Nanobody replacements at the surface of a bacterial DUF427 protein

The target is a bacterial protein containing a DUF427 domain. The site is a mixed surface of strands, loops and helical residues, with a glutamate, exposed backbone groups and several hydrophobic side chains.

Target sequence: MARAVWNGQVIAESDVTEVVDGNHYFPPASLKREFFKPSAMTSVCGWKGTAEYLSIEVDGKVNVDAAWYYATPKEKAANIKDHVAFWKGVTVEATAGQIAKDSGASGVCSPDSSSQGD

Starting nanobody (VHH), 120 residues: QVQLQESGGGLVQAGGSLRLSCAASGSIDDNMRVGWYRQAPGKQRELLASIVSAVRKNYADSVKDRFTISRDNAKNTVYLQINSLKPEDTAVYYCNSGTWTDSGGLVIYWGQGTQVTVSS

Co-folded model of the target and the binder:
């Protein structure tokens, strides 16, 4: 069981996540739609591919680009295609039993700073 | 539920231009993200441009000076203008959009693609 929590609300919840580079990647079906807004932000990871972003909005507060996913992952990251990970103060609560599927490729990528004003 | 259909591809000479269309059968909310991608044979599908509303646009560095994304809400269509075409732009071009199911989950829908072939 994994839960993503921001501003007092559970915004995603799943019994199964993929754990890659220490990030829980939630199945896209597990996201609670009312909390997510689209974004045009992208970033590039050398071994995972191009990350695309969502913003989070809870009770009128917005966490810009606080979620990312890979719609076109490279081969070694195929297990996380369209799965969503979180940063920028989103808390991920998880219990035992998650299976990490890190491929061990050429390093760790995290989203870049969201200093762009989207 | 949204269905996407690309059109506007074809054979064009190097230095030429095409306007690709991504038409939706369902409503494309101005706040829905639409992305344009391409995939050459044997290569990974790559993001070229994305649009959220009329003003929030992003481009891959490789195409930012030649490609322009826009949308026409009255026609439920997102366009990709591709200029100064080179043989290396030869690929199948796809659009996608994210939508939310009745149960609340996110689903990414892809079109079937349109072929662009650039001759030297």

All structures here are predicted, and each outcome comes from comparing computed interfaces rather than from an experiment. Numbering is sequential along each chain, not by an antibody scheme. Each variant is made from and compared with the parent, meaning the best design so far.

In the starting model, the binder's R33 in CDR1 forms a salt bridge with target E52, which framework residues Y37 and L47 also contact. CDR2 lies along target P38, S39, A40 and T42. In CDR3, W100 rests against target L31, R33 and F36, while framework residues Y37, R45 and W110 gather around target T72.

The first variant, S50A/L106T, is a far poorer predicted binder. In the parent, S50 in CDR2 hydrogen bonds to the backbone of target A40, and L106 in CDR3 makes a backbone-to-backbone hydrogen bond with target P28. The variant cannot be placed reliably on the target. Alanine lacks serine's hydroxyl, and threonine is shorter and more polar than leucine, so either replacement could be responsible.

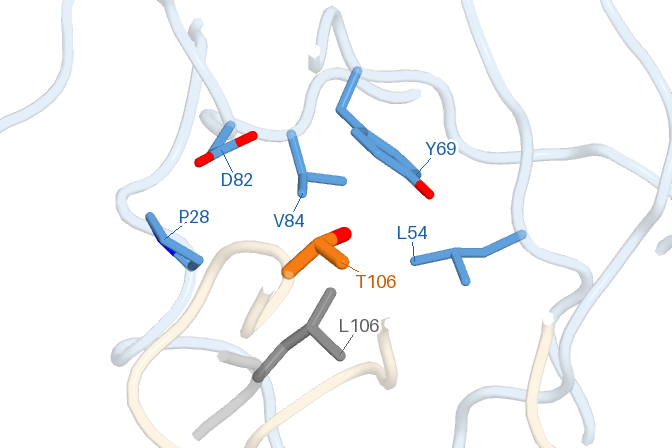
L106T laid onto the parent's pose near target P28, L54 and Y69, with the old side chain gray, the new one orange and target residues blue. These views use one predicted model apiece and draw its polar contacts as dashes; the text counts only contacts that most of the models share.

With R33Y in the binder, predicted affinity decreases sharply. The arginine lies against target E52 and pairs with its negative charge, whereas the tyrosine variant has no dependable bound position. A neutral, rigid ring cannot form that salt bridge, which is a plausible reason for the loss.

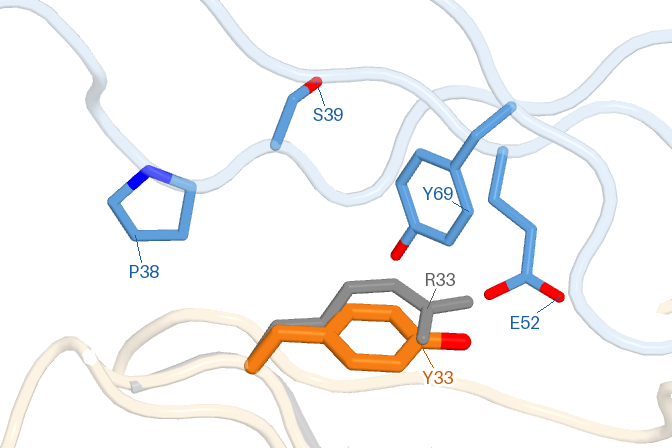
Binder R33Y overlaid on the parent's pose, with target P38, S39, E52 and Y69.

S50P/V52P is strongly disfavored by the calculation. The parent's S50 bonds to the backbone of target A40 and its V52 sits against target P38, S39 and A40, but no convincing complex emerges for the variant. Proline has no backbone NH and restricts the chain's shape, so two close together may distort this part of CDR2.

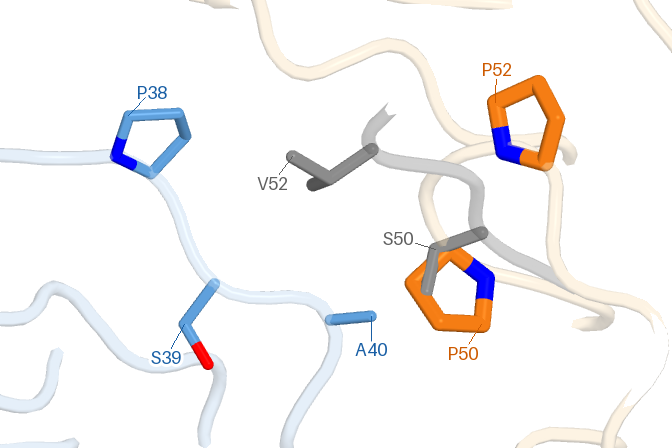
S50P/V52P laid onto the parent's pose beside target P38, S39 and A40.

For S50R/G105R, the modelled interaction gets much weaker. Before the change, S50 has its bond to target A40, and G105 in CDR3 only grazes target P28, A29 and L31. Afterwards the binder's placement is uncertain. Two long, charged side chains may be hard to fit where small residues sat, though their effects cannot be separated.

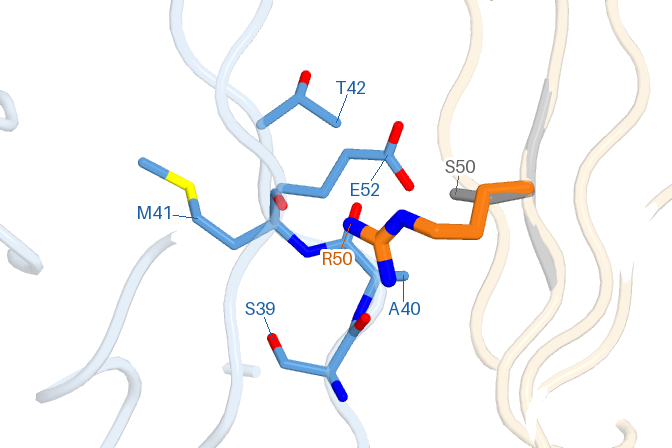
S50R superimposed on the parent's pose near target S39, A40, T42 and E52.

N31S/L106S brings a large decrease in predicted affinity. The parent's N31 in CDR1 hardly reaches target P38, while L106 bonds through its backbone to target P28. The variant gives no trustworthy contacts to compare. Serine could in principle keep that backbone bond, so the loss of leucine's hydrophobic bulk may matter, but N31S could also contribute.

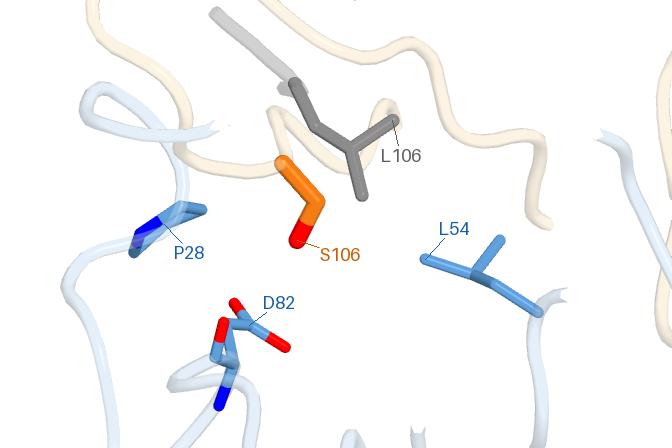
L106S laid onto the parent's pose, with target P28, L54 and D82.

The binder pair R33H/L106I is also heavily disfavored by the calculation. These positions supply the salt bridge to target E52 and the backbone bond to target P28, and the variant finds no reliable docking position. Histidine is shorter than arginine and mostly uncharged at neutral pH, which fits a need for positive charge here, although isoleucine's different branching may add to the damage. The starting design remains the parent.

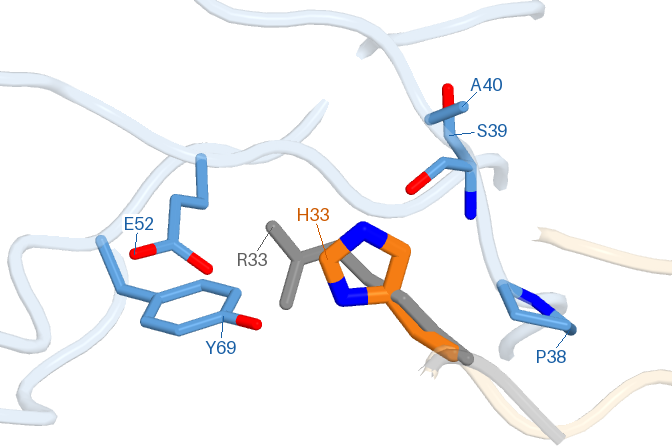
Binder R33H overlaid on the parent's pose near target S39, E52 and Y69.

With R56D, predicted affinity increases. This CDR2 position is on the rim of the interface, where arginine brushes target P38 and A40 and aspartate brushes those two plus S39. Such light contacts do not explain the gain, though less positive charge near the binder's own R33 and K57 might help. R56D is carried forward.

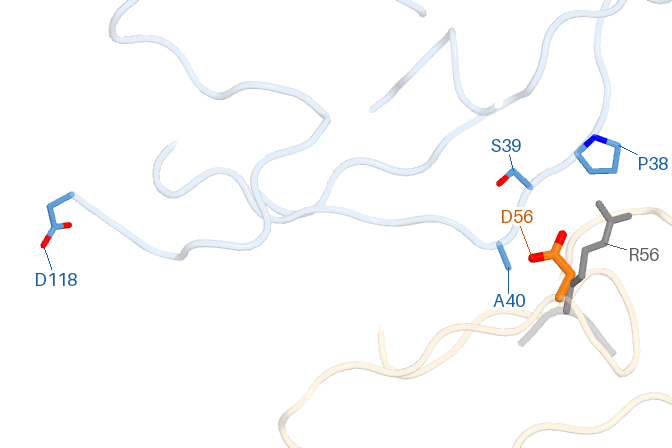
R56D with target P38, S39, A40 and D118.

V52T makes a poorer predicted binder. Threonine has nearly the shape of valine, with a hydroxyl in place of one methyl, and both rest against target P38, S39 and A40. The binder's D56 even gains packing against target A40 and a hydrogen bond to its backbone. The contacts offer no clear reason for the decline, and the parent keeps its valine.

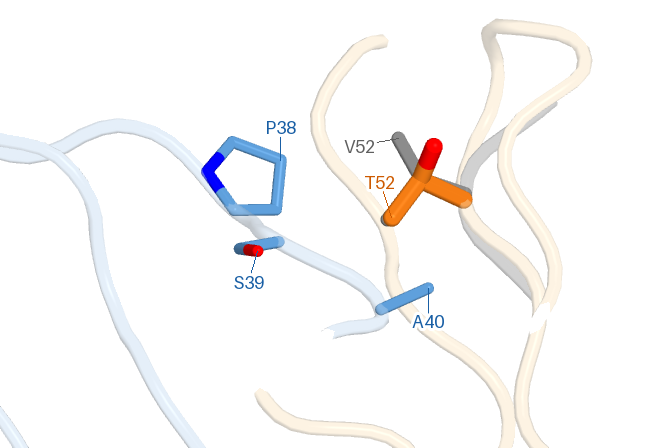
V52T beside target P38, S39 and A40.

With the binder replacement R33K, the modelled interaction gets stronger. In this parent, arginine hydrogen bonds to the backbone of target S39, lies against E52 and forms the salt bridge. Lysine gives up the packing but keeps both polar links and adds a hydrogen bond to target Y69. Elsewhere, binder D56 settles against target A40 and bonds to its backbone, while binder L47 loses its packing with target T42. Lysine's compact charged tip probably fits better among its three polar partners. R33K joins R56D in the parent.

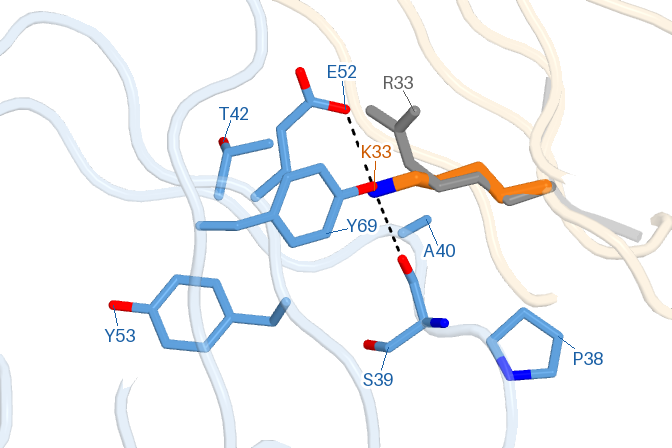
Binder R33K among target residues including S39, T42, E52 and Y69.

G105N is disfavored by the calculation. Where glycine only skims target P28, A29 and L31, asparagine makes firmer contact with A29. However, both flanking backbone hydrogen bonds disappear, from binder G104 to target R33 and from binder L106 to target P28. Glycine's flexibility may let CDR3 line up those bonds, and it stays in the parent.

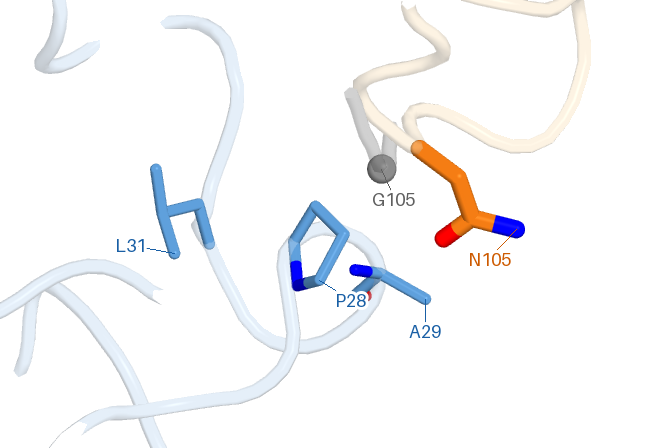
G105N with target P28, A29 and L31.

V52T/K57T leaves predicted affinity about the same. Binder T52 still lies against target S39 and A40 but no longer against P38, and position 57 in CDR2 only grazes target A40 with either side chain. Binder K33 loses its bond to target Y69, and D56 loses its bond and packing with target A40. The outcome does not reflect these losses, and the pair is not kept.

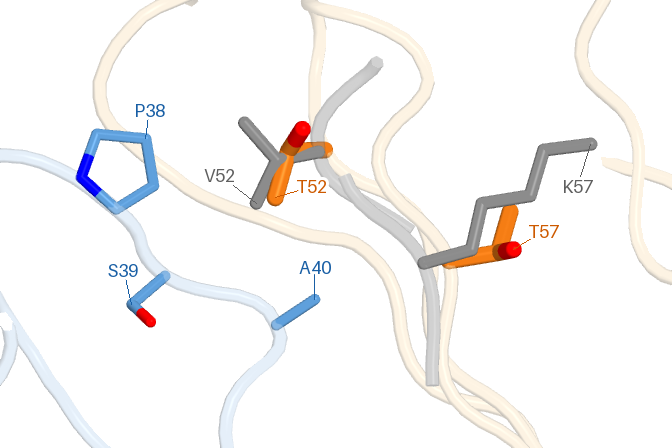
V52T/K57T near target P38, S39 and A40.

The calculation is indifferent to M32L. Methionine and leucine at this CDR1 position both make only glancing contact with target P38, although binder L47 regains its packing with target T42. Exchanging similar hydrophobic residues at the periphery would be expected to matter little. The parent is unchanged.

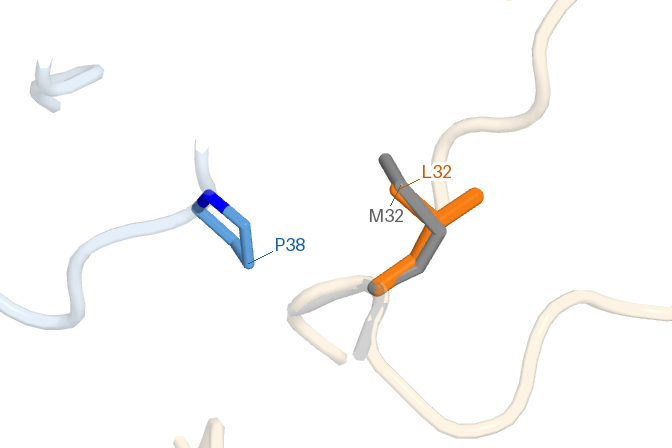
M32L beside target P38.

V52T alone, now on the parent containing K33, is neither a better nor a poorer predicted binder. Threonine keeps valine's contacts with target P38, S39 and A40, while binder D56 loses its bond and packing with A40. The same replacement was disfavored earlier, so its effect seems to depend on the surrounding residues. It is not adopted here.

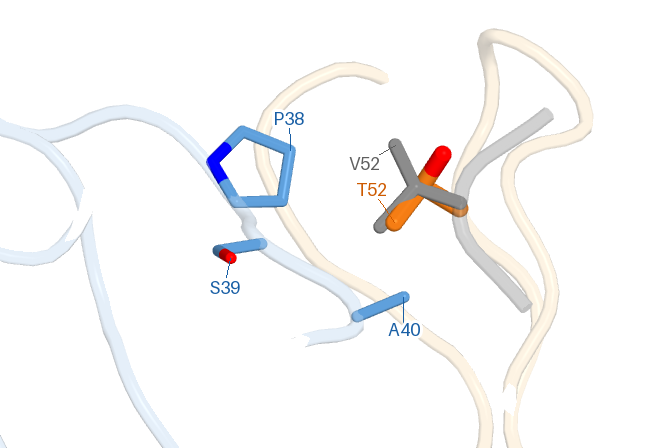
V52T with target P38, S39 and A40.

With K57T alone, the modelled interaction holds steady. Both lysine and threonine scarcely reach target A40, which suggests that the interface makes little use of length or charge at this position. The parent retains K57.

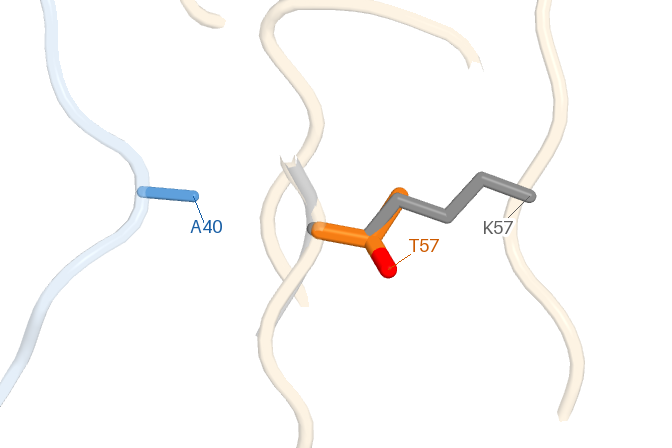
K57T next to target A40.

K33Q in the binder causes a steep decrease in predicted affinity. Lysine links target S39, E52 and Y69, whereas the glutamine variant has no well-defined placement. Glutamine is flexible and can hydrogen bond, but it is neutral. Together with the tyrosine and histidine variants, this points to positive charge as the key property at binder position 33, and lysine stays.

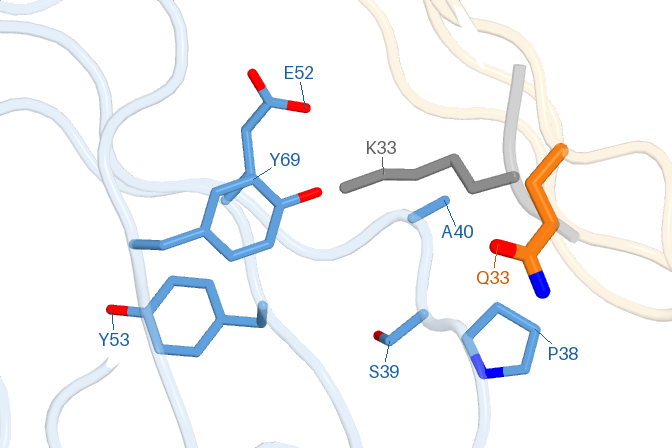
Binder K33Q laid onto the parent's pose near target S39, E52 and Y69.

M32L/L106F gives a better predicted binder. In the parent, L106 bonds to the backbone of target P28 and rests against P28 and L31. Phenylalanine keeps all of this and also reaches target L54 and Y69. Binder position 32 goes from grazing target P38 to having no consistent contact, and the backbone bond from binder G104 to target R33 is lost. Since M32L alone made no difference on this same parent, the likely source of the gain is the larger ring covering more hydrophobic surface. Both replacements are carried forward.

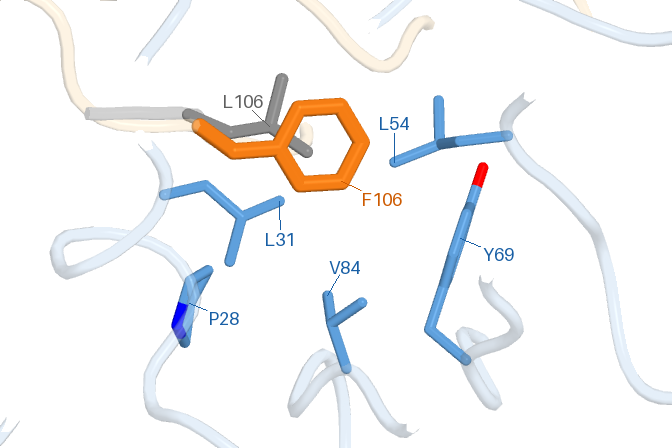
L106F with target P28, L31, L54, Y69 and V84.

After A54D, predicted affinity is essentially unchanged. Neither alanine nor aspartate at this CDR2 position makes lasting contact with the target, so the new charge presumably faces solvent. It is not kept.

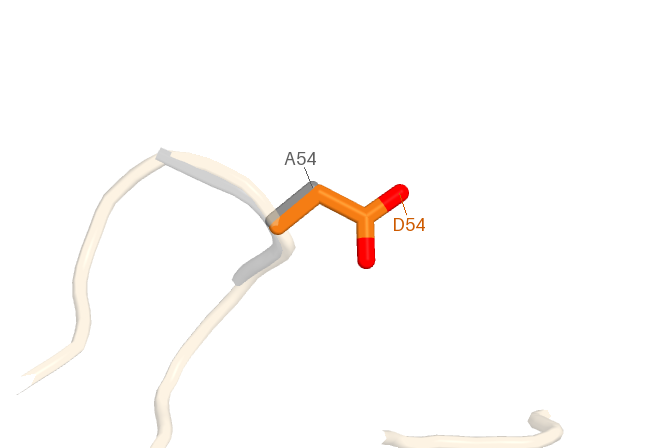
A54D, with no target residue close enough to be drawn.

V52T/G98A is favored by the calculation. Binder T52 retains valine's contacts with target P38, S39 and A40, and A98 in CDR3 lightly touches target Y69, where glycine had no consistent contact. Packing spreads elsewhere, as binder F106 reaches target V84 and both I108 and W110 reach target A71, although binder S50 loses its bond to target A40. Alanine might steady the base of CDR3, but neither replacement is tested alone on this parent, so the gain belongs to the pair. Both are kept.

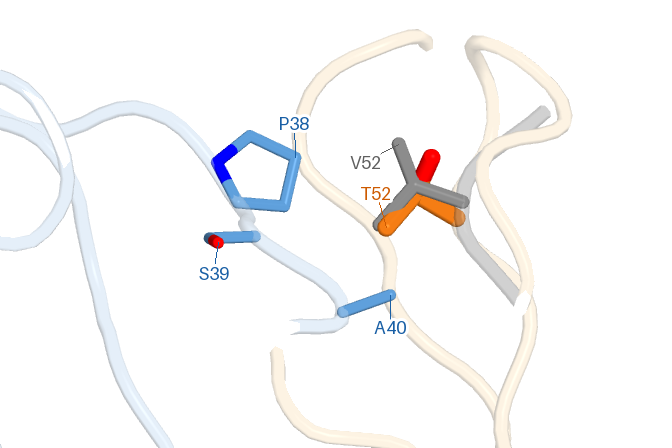
V52T against target P38, S39 and A40.

The best design overall is therefore M32L/R33K/V52T/R56D/G98A/L106F. It is a far better predicted binder than the starting nanobody, and its interface is modelled with confidence.

Final sequence: QVQLQESGGGLVQAGGSLRLSCAASGSIDDNLKVGWYRQAPGKQRELLASITSAVDKNYADSVKDRFTISRDNAKNTVYLQINSLKPEDTAVYYCNSATWTDSGGFVIYWGQGTQVTVSS

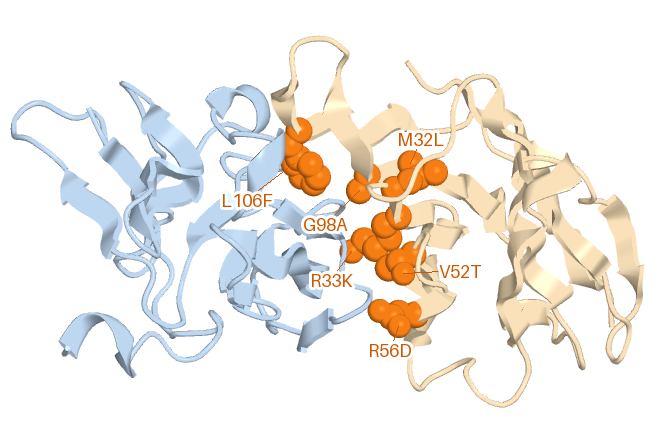
The whole final complex, with the target pale blue, the binder pale orange and side chains that differ from the start as orange spheres.

Against this target, the predictions most clearly favor a positive charge at binder position 33, facing target E52. Lysine does best, also bonding to target S39 and Y69. They also favor a large hydrophobic side chain at binder position 106, where phenylalanine covers target P28, L31, L54, Y69 and V84.

Around those anchors, the favored model keeps aromatic W100 against target L31, R33 and F36, and polar N58 bonded to target A40 and T42. Binder Y37 hydrogen bonds to target E52, while hydrophobic I108 and W110 cover the area around target A71. Binder position 52 suits a small branched residue against target P38 to A40, with threonine favored only alongside A98, and position 56 does better with aspartate than arginine.

The predictions argue against neutral residues at binder position 33 and against trading G105 for asparagine. Replacing S50, putting prolines into CDR2 and placing small polar residues at 106 also look risky, though that evidence comes entirely from paired replacements. The single replacements tried at binder positions 32, 54 and 57 make little predicted difference.